The target is an S1 RNA binding domain-containing protein from Actinomycetes.

Target sequence: MDEYAWPAGPEVPEPEAVRRSWAETVVALPVGSHVGGEVIGRQRFGVFIRVEGISNAVALAEITAMPRGMELPPLGAHVEGTVIDHAHHNHQVKIRLPV

Starting nanobody, numbered sequentially along the chain: EVQLVESGGGVVQPGGSLRLSCAASGFTLSDYDMYWYRQAAGIERELIAAIYSGGSTSYVDSVKGRFTISRDNSENTMYLQMNSLRAEDTGLYYCARIDFSPDSWDLDGNAIWGQGTLVTVSS

Predicted complex (target, then binder):
Amino acid sequence: MDEYAWPAGPEVPEPEAVRRSWAETVVALPVGSHVGGEVIGRQRFGVFIRVEGISNAVALAEITAMPRGMELPPLGAHVEGTVIDHAHHNHQVKIRLPV
Amino acid sequence: EVQLVESGGGVVQPGGSLRLSCAASGFTLSDYDMYWYRQAAGIERELIAAIYSGGSTSYVDSVKGRFTISRDNSENTMYLQMNSLRAEDTGLYYCARIDFSPDSWDLDGNAIWGQGTLVTVSS
Repeated sequence: MDEYAWPAGPEVPEPEAVRRSWAETVVALPVGSHVGGEVIGRQRFGVFIRVEGISNAVALAEITAMPRGMELPPLGAHVEGTVIDHAHHNHQVKIRLPV
Repeated sequence: EVQLVESGGGVVQPGGSLRLSCAASGFTLSDYDMYWYRQAAGIERELIAAIYSGGSTSYVDSVKGRFTISRDNSENTMYLQMNSLRAEDTGLYYCARIDFSPDSWDLDGNAIWGQGTLVTVSS
């Protein structure tokens, strides 16, 4: 439950594929839309999520976008959230986890 | 070269206000996600606020409602307005451009930090 890890392994989309699909990802996941996925990385600053239903999309939920007192979801956990921004420079969907 | 320079720190009484500035050079600030961190003595740096490239903002609960992150793209400068300051807000405040990327293995290798500006809230 307390393991910290950068995204690694076969479940993690290849960075090049994430970059190539970015325009489609942005269209599919507009700000305000709901997303779900599996935690594929866990760090003190937040969790990385493989977005379900969209090929090659990675999201980041930072601790600033989590409810007070929420523990970081563990690796492999399913989470749901809301898209709050798009990070064009590193092709990440920024999401907020609900209360 | 890429630089971030913080300013605006100082000594203030509890309940007071300060406005920190983070002047960016060598890159367009609004193209990136930008962050404020703080570091109290004996503690690792902690993320407290973010302004994303699209303009959305996020805060940890301990500062929410008291601190406001903003930016002025014409000045290429990010700000942290800190109101209702408390003794526990004392620390060294850093602005950062951080790329939390799957290709990145080391926060230090993917982050540009300023030198920090000291905020002291003393009763």

All structures here are computed, so every effect on binding is a prediction rather than a measurement.

## Design 1: positions 109 and 110

The binder's CDR3 receives two mutations, glycine 109 to aspartate and asparagine 110 to phenylalanine, at sites without lasting target contact. The design ranks lower than the starting nanobody, which remains the reference, the best design so far. No reliable binding pose emerges, so contacts cannot explain the loss.

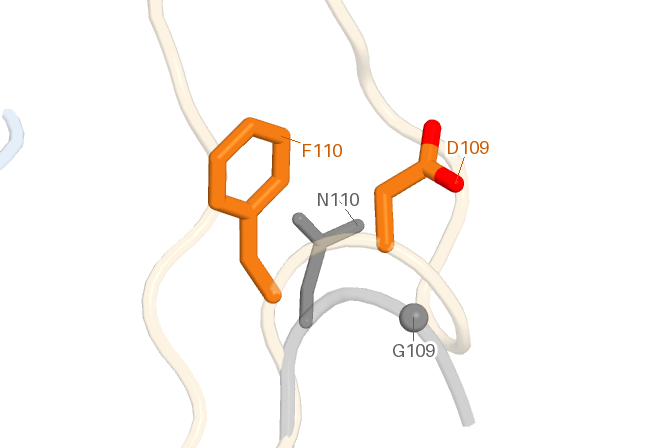
Glycine 109 to aspartate and asparagine 110 to phenylalanine, with old side chains gray and new ones orange; target residues, blue elsewhere, are too distant to appear. The close-ups each come from a single predicted structure, whose polar contacts are dashed; the description keeps to bonds found in a majority of the models.

## Design 2: positions 54 and 59

In CDR2, glycine 54 to lysine is paired with tyrosine 59 to asparagine. The glycine backbone hydrogen-bonds to target Asp85, while the tyrosine only grazes target Thr64. The result is a large predicted loss. The binder cannot be placed with confidence, and either mutation might disturb the loop's shape.

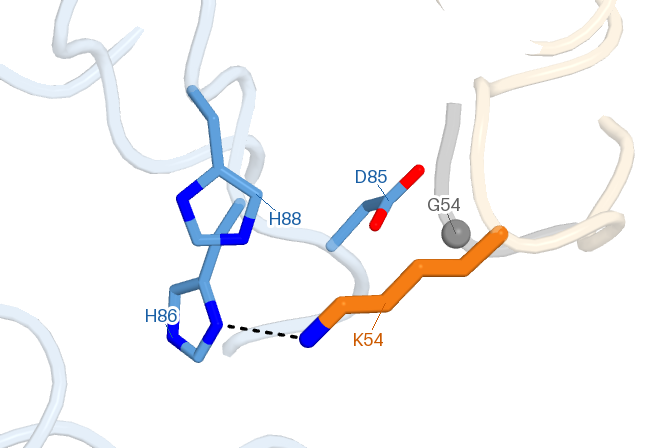
Glycine 54 to lysine, beside target Asp85, His86 and His88.

## Design 3: positions 56 and 100

This design changes serine 56 to tyrosine and phenylalanine 100 to asparagine. The serine hydrogen-bonds to target Asp85 and the Ile84 backbone; the phenylalanine rests against target Phe45, Phe48, Leu60 and Glu62. Predicted affinity rises sharply, and the design becomes the reference.

Binder Tyr56 trades the serine's hydrogen bonds for packing against target Ile84. Binder Asn100 keeps the contact with target Phe45 and a backbone bond to Gln92, and adds a hydrogen bond to Glu62. Covering the hydrophobic isoleucine with a ring may help, although this comparison cannot separate the mutations.

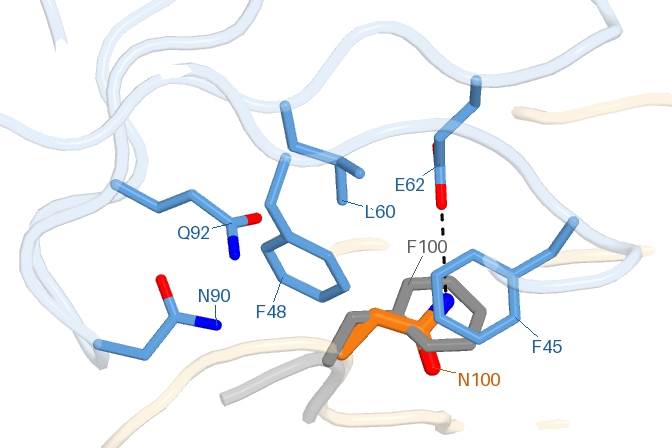
Phenylalanine 100 to asparagine, among target Phe45, Phe48, Leu60, Glu62 and Gln92.

## Design 4: position 99

Mutating aspartate 99 to lysine reverses the charge of a binder residue that hydrogen-bonds to target Asn90. The change is predicted to be tolerated, without enough difference to replace the reference. The lysine lies against target His89 instead, perhaps exchanging one modest contact for another.

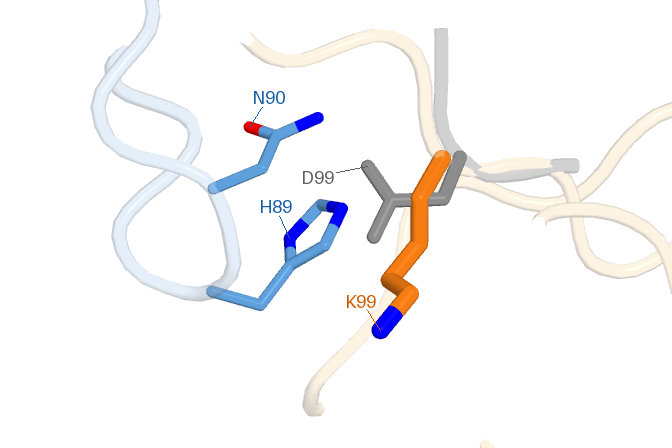
Aspartate 99 to lysine, near target His89 and Asn90.

## Design 5: position 52

The mutation is tyrosine 52 to aspartate. This binder tyrosine hydrogen-bonds to target Glu62 and packs against Glu62, Ile84, Asp85 and Lys94. The replacement is predicted to destabilize the complex severely. The pose shifts, and the aspartate forms a salt bridge with target Lys94 but sits near the negatively charged Asp85. Lost ring packing and charge repulsion probably outweigh the new ion pair.

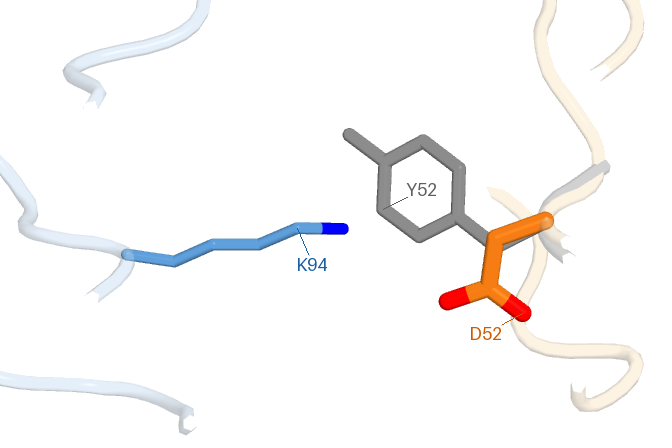
Tyrosine 52 to aspartate beside target Lys94, with the old binder overlaid on the new pose.

## Design 6: positions 52 and 59

Here tyrosine 52 to arginine replaces the same well-packed ring, and tyrosine 59 to threonine alters a marginal contact with target Thr64. The design ranks far lower and yields no trustworthy pose. A positive charge might seem suited to target Glu62 and Asp85, but the site may depend more on aromatic shape. The second mutation could also contribute.

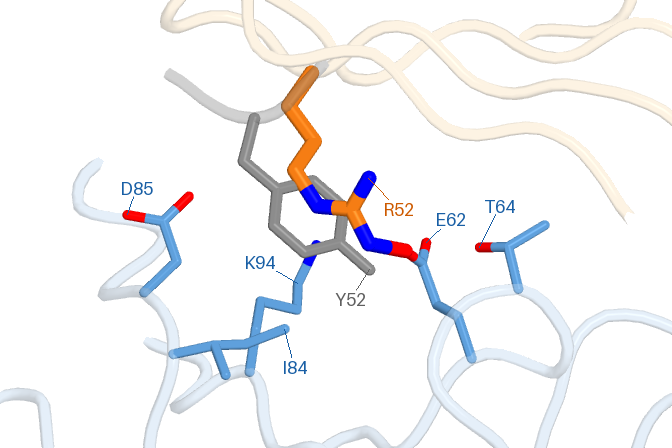
Tyrosine 52 to arginine, with target Glu62, Thr64, Ile84, Asp85 and Lys94.

## Design 7: positions 35 and 100

Tyrosine 35 to lysine, in CDR1, accompanies the reversion of asparagine 100 to phenylalanine. Both outgoing binder residues hydrogen-bond to target Glu62. Predicted affinity falls steeply. The lysine makes a salt bridge with that glutamate, and the phenylalanine contacts target Trp6, Phe45, Phe48 and Leu60. One possible explanation is that the salt bridge repays neither the lost tyrosine packing nor the cost of stripping water from a charge.

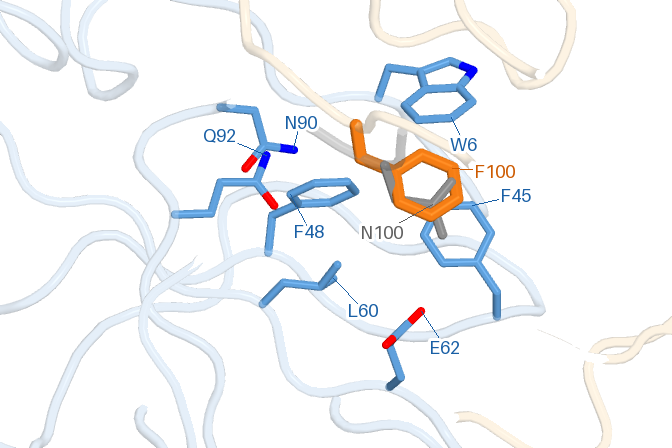
Asparagine 100 to phenylalanine, among target Trp6, Phe45, Phe48, Leu60 and Glu62.

## Design 8: position 103

In CDR3, aspartate 103 to tyrosine replaces a residue that forms a salt bridge with target Arg19 and a hydrogen bond with His91. The mutation is predicted to be advantageous and enters the reference. The tyrosine lies against target Pro15 and hydrogen-bonds to the Pro13 backbone, while binder Ser104 gains contact with target Trp6. Aromatic rings pack well against proline, which may explain the preference along this proline-rich stretch.

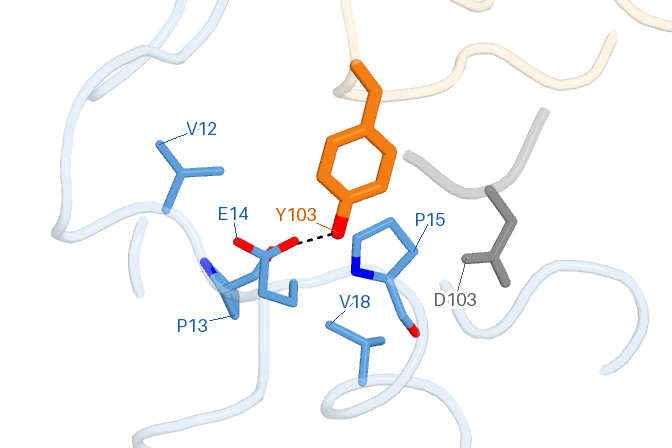
Aspartate 103 to tyrosine near target Val12, Pro13, Glu14, Pro15 and Val18, with the old binder overlaid on the new pose.

## Design 9: positions 56 and 100

Two starting residues return through tyrosine 56 to serine and asparagine 100 to phenylalanine. In the reference, the tyrosine touches target Ile84, and the asparagine touches Phe45, Glu62 and Gln92. The pair gives a predicted loss. The serine recovers its hydrogen bonds to target Ile84 and Asp85, and the phenylalanine meets Phe45, Leu60 and Glu62. A richer hydrogen-bond network apparently does not ensure a better interface.

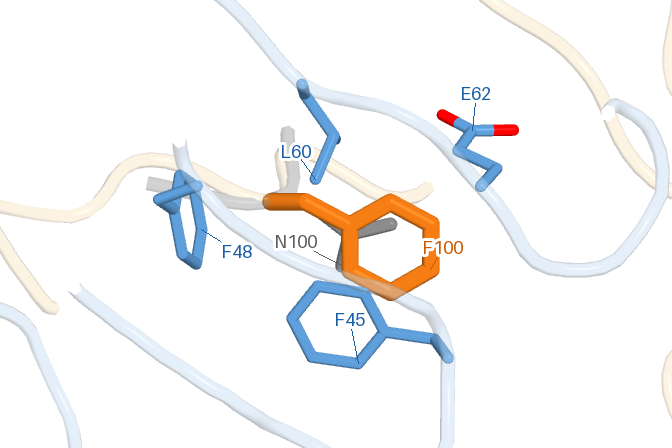
Asparagine 100 to phenylalanine, with target Phe45, Phe48, Leu60 and Glu62.

## Design 10: positions 100 and 104

Asparagine 100 to phenylalanine now comes with serine 104 to glycine, replacing side chains that contact target Glu62 and Trp6, respectively. Predicted affinity is essentially unchanged, and the reference stays. The ring again meets target Phe45, Leu60 and Glu62, while the glycine scarcely reaches Trp6. Unless the effects cancel, binder position 100 accepts either a polar bond or broader aromatic packing, which casts suspicion on the lysine in design 7.

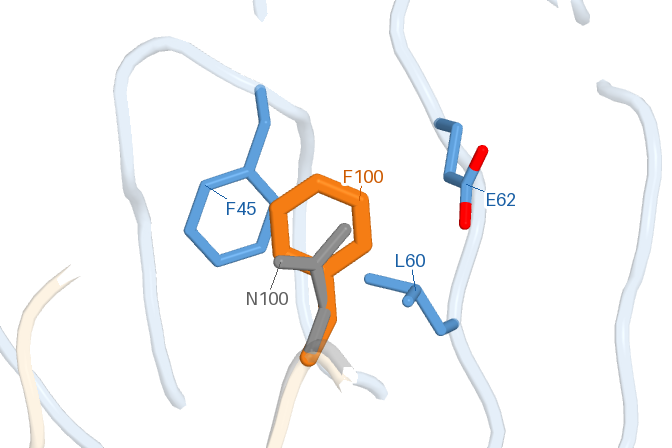
Asparagine 100 to phenylalanine, beside target Phe45, Leu60 and Glu62.

## Design 11: position 110

Asparagine 110 to phenylalanine is made alone, at a binder site with no persistent target contact. It is predicted to be neutral and is not retained. The ring finds no steady partner either. This points toward binder Asp109 as the liability in design 1, although the surrounding sequence has since changed.

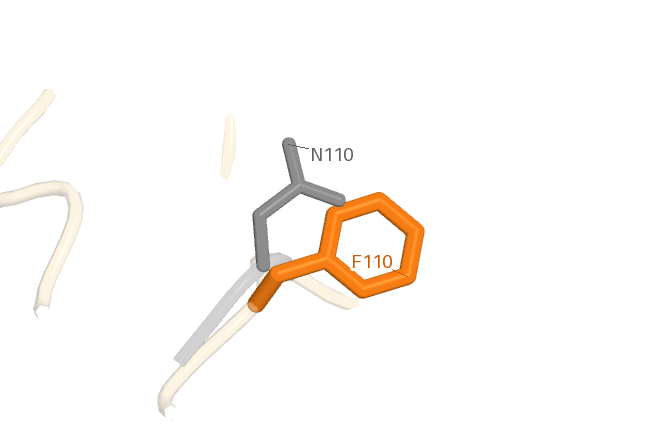
Asparagine 110 to phenylalanine, with no target residue near enough to show.

## Design 12: positions 101 and 107

The mutations are serine 101 to threonine and leucine 107 to serine. The original serine brushes target Trp6, Phe48 and Gln92, and the leucine leans on Trp6. Together they are predicted to stabilize the complex, and both are carried forward. Binder Thr101 adds only a glancing contact with target Asn90, while binder Ser107 still meets target Trp6. These small differences do not explain the gain.

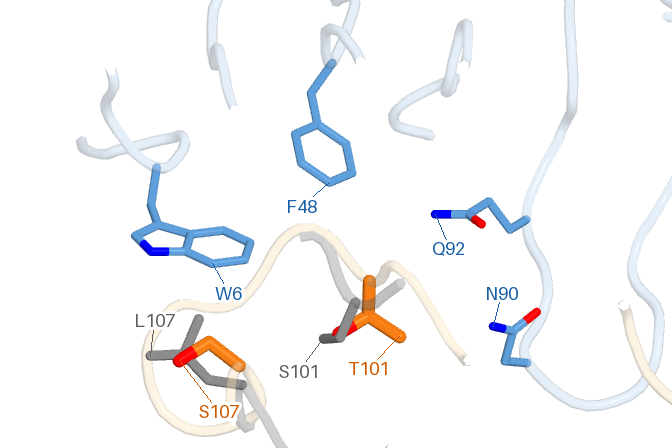
Serine 101 to threonine and leucine 107 to serine, with target Trp6, Phe48, Asn90 and Gln92.

## Design 13: position 56

On its own, tyrosine 56 to serine removes the binder ring that covers target Ile84. A large predicted loss follows. The serine again bonds to target Asp85 and the Ile84 backbone, but binder Ser58 loses its hydrogen bond to target Thr64 and bonds to Arg96 instead. This isolates the value of the tyrosine, which may both bury hydrophobic surface and position its neighbors.

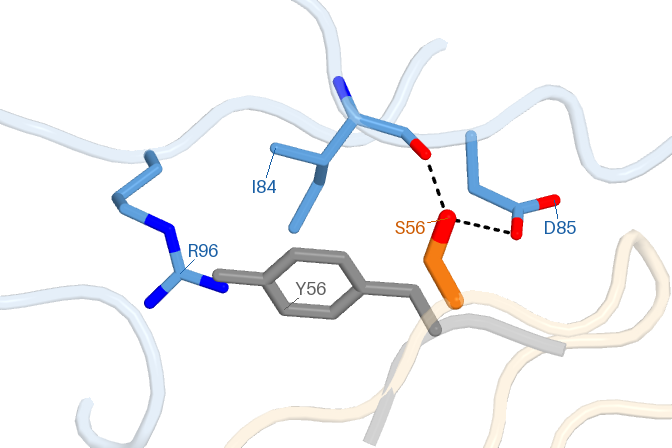
Tyrosine 56 to serine, near target Ile84, Asp85 and Arg96.

## Design 14: positions 52 and 56

Tyrosine 52 to phenylalanine and tyrosine 56 to phenylalanine each remove a hydroxyl from the binder. Both rings touch target Ile84, and the first tyrosine also hydrogen-bonds to Glu62. The design ranks lower. Packing persists at both sites, but the bond disappears and binder Asp33 now lies near the like charge of target Glu62. The missing bond is a plausible cause, though neither hydroxyl is tested alone.

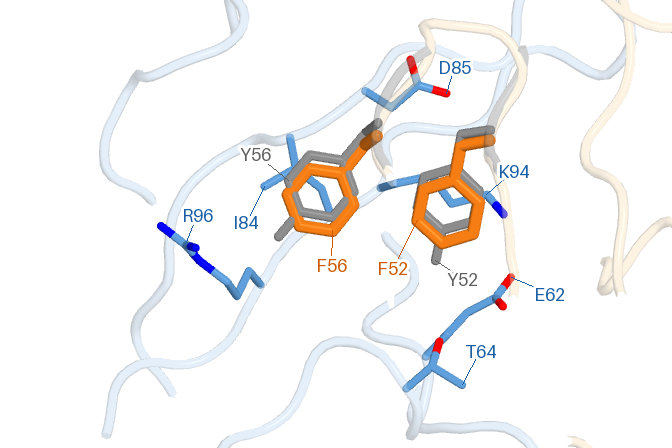
Tyrosines 52 and 56 to phenylalanine, among target Glu62, Ile84, Asp85 and Lys94.

## Design 15: positions 32 and 54

This design combines tyrosine 32 to valine, at a contact with target His89, and glycine 54 to leucine, where the binder backbone bonds to target Asp85. Predicted affinity falls. Both interactions survive, and the leucine adds packing against that aspartate, so the contacts offer no clear cause. The loop may favor glycine's flexibility, consistent with design 2, or valine may cover the histidine less well.

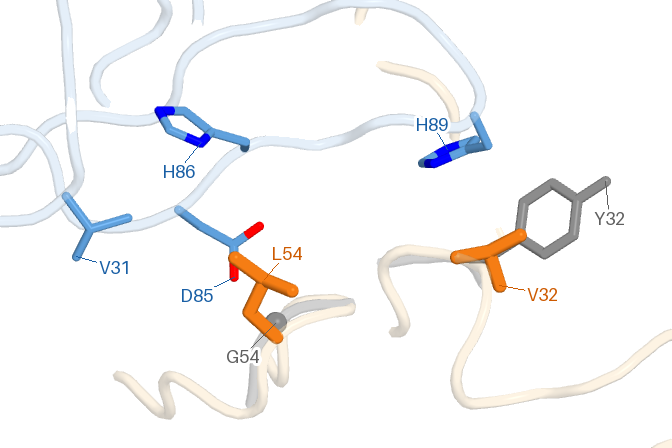
Tyrosine 32 to valine and glycine 54 to leucine, with target Val31, Asp85, His86 and His89.

## Design 16: position 58

Serine 58 to proline alters a binder residue that both touches and hydrogen-bonds to target Thr64. The mutation is predicted to be damaging. Proline preserves the packing but has no hydroxyl or backbone amide hydrogen to offer, and the lost bond probably contributes.

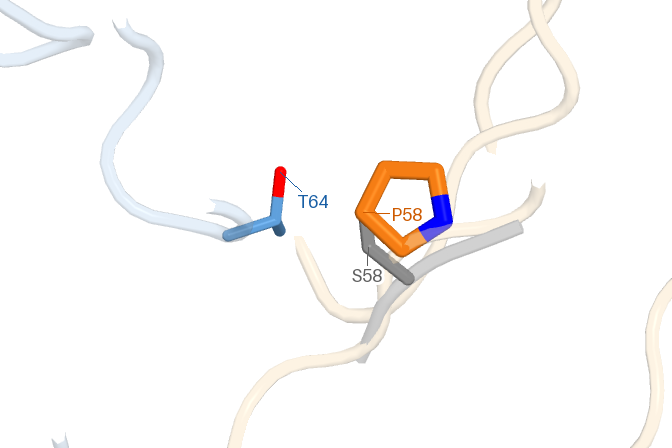
Serine 58 to proline, beside target Thr64.

## Design 17: position 58

Serine 58 to histidine places a larger side chain at the same contact with target Thr64. This design ranks far below the reference. The histidine touches the threonine without bonding to it; binder Leu47 also loses contact with target Ile63, and binder Tyr103 with target Val12. The added bulk may unsettle packing across the interface.

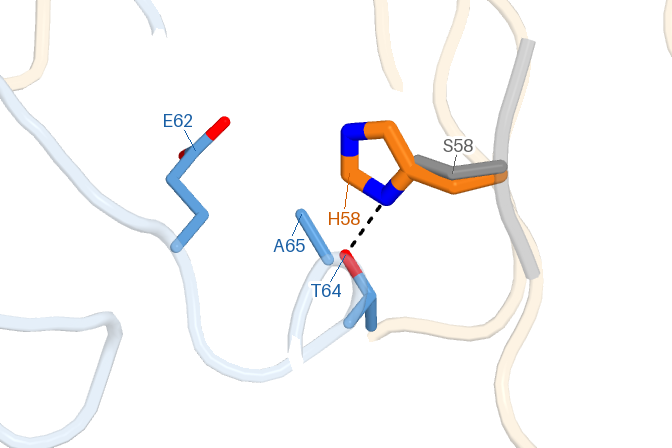
Serine 58 to histidine, near target Glu62, Thr64 and Ala65.

## Design 18: positions 58 and 105

Serine 58 to histidine recurs alongside tryptophan 105 to serine, replacing partners of target Thr64 and Pro15, respectively. The predicted loss is large. The histidine now bonds to the target Thr64 backbone, yet the same contacts with Ile63 and Val12 are lost, and binder Ser105 has no steady partner. Because histidine alone is already so costly, the tryptophan's contribution remains unresolved.

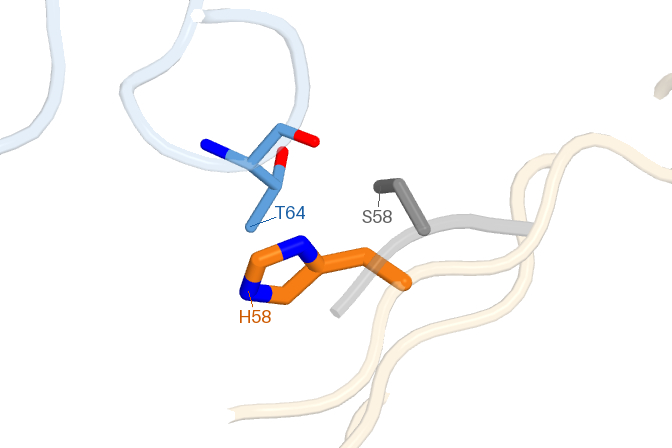
Serine 58 to histidine, beside target Thr64.

## Design 19: positions 56 and 100

Tyrosine 56 to serine and asparagine 100 to phenylalanine are applied to the current reference, where the tyrosine covers target Ile84 and the asparagine bonds to Glu62. The pair is predicted to destabilize the complex. The new residues make the same contacts as in design 9, and binder Ser58 again loses its bond to target Thr64. The loss is smaller than in design 13, suggesting that phenylalanine partly offsets removal of the tyrosine.

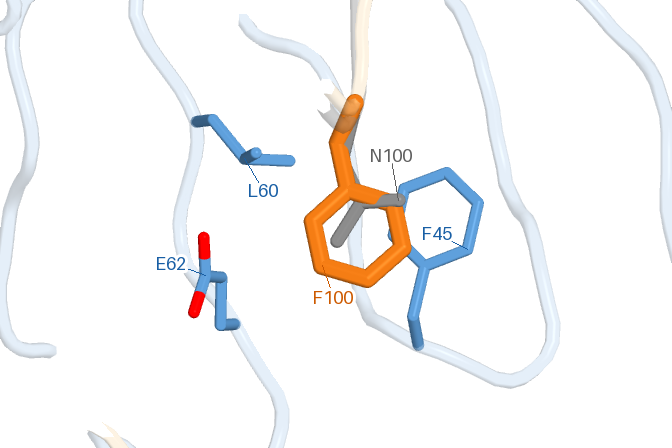
Asparagine 100 to phenylalanine, against target Phe45, Leu60 and Glu62.

## What the predictions favor

Design 12 is the best overall, ranking far above the start with a confidently modeled interface. It carries serine 56 to tyrosine, phenylalanine 100 to asparagine, serine 101 to threonine, aspartate 103 to tyrosine and leucine 107 to serine.

Final sequence: EVQLVESGGGVVQPGGSLRLSCAASGFTLSDYDMYWYRQAAGIERELIAAIYSGGYTSYVDSVKGRFTISRDNSENTMYLQMNSLRAEDTGLYYCARIDNTPYSWDSDGNAIWGQGTLVTVSS

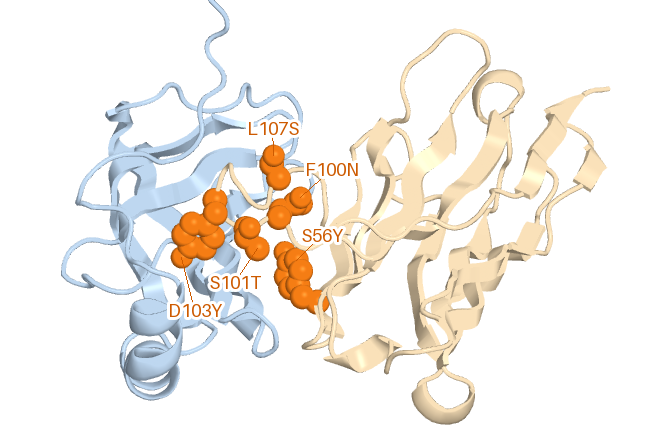
The final complex, with the target pale blue, the binder pale orange and side chains that differ from the start as orange spheres.

The predictions favor tyrosines at three binder positions: 52 against target Glu62, Ile84, Asp85 and Lys94; 56 over target Ile84; and 103 along target Val12, Pro13 and Pro15. They also favor a small hydrogen-bonding serine at binder position 58, facing target Thr64. Paired mutations give less direct support for keeping binder Tyr32, Tyr35 and Gly54, and for adopting Thr101 with Ser107. Binder position 99 accepts aspartate or lysine, and position 100 appears to accept asparagine or phenylalanine.

The changes to avoid in the binder are charged replacements at position 52 and probably 35, serine at 56, and proline or histidine at 58. On this surface, a new salt bridge or extra hydrogen bonds are predicted to be a poor exchange for a well-packed tyrosine.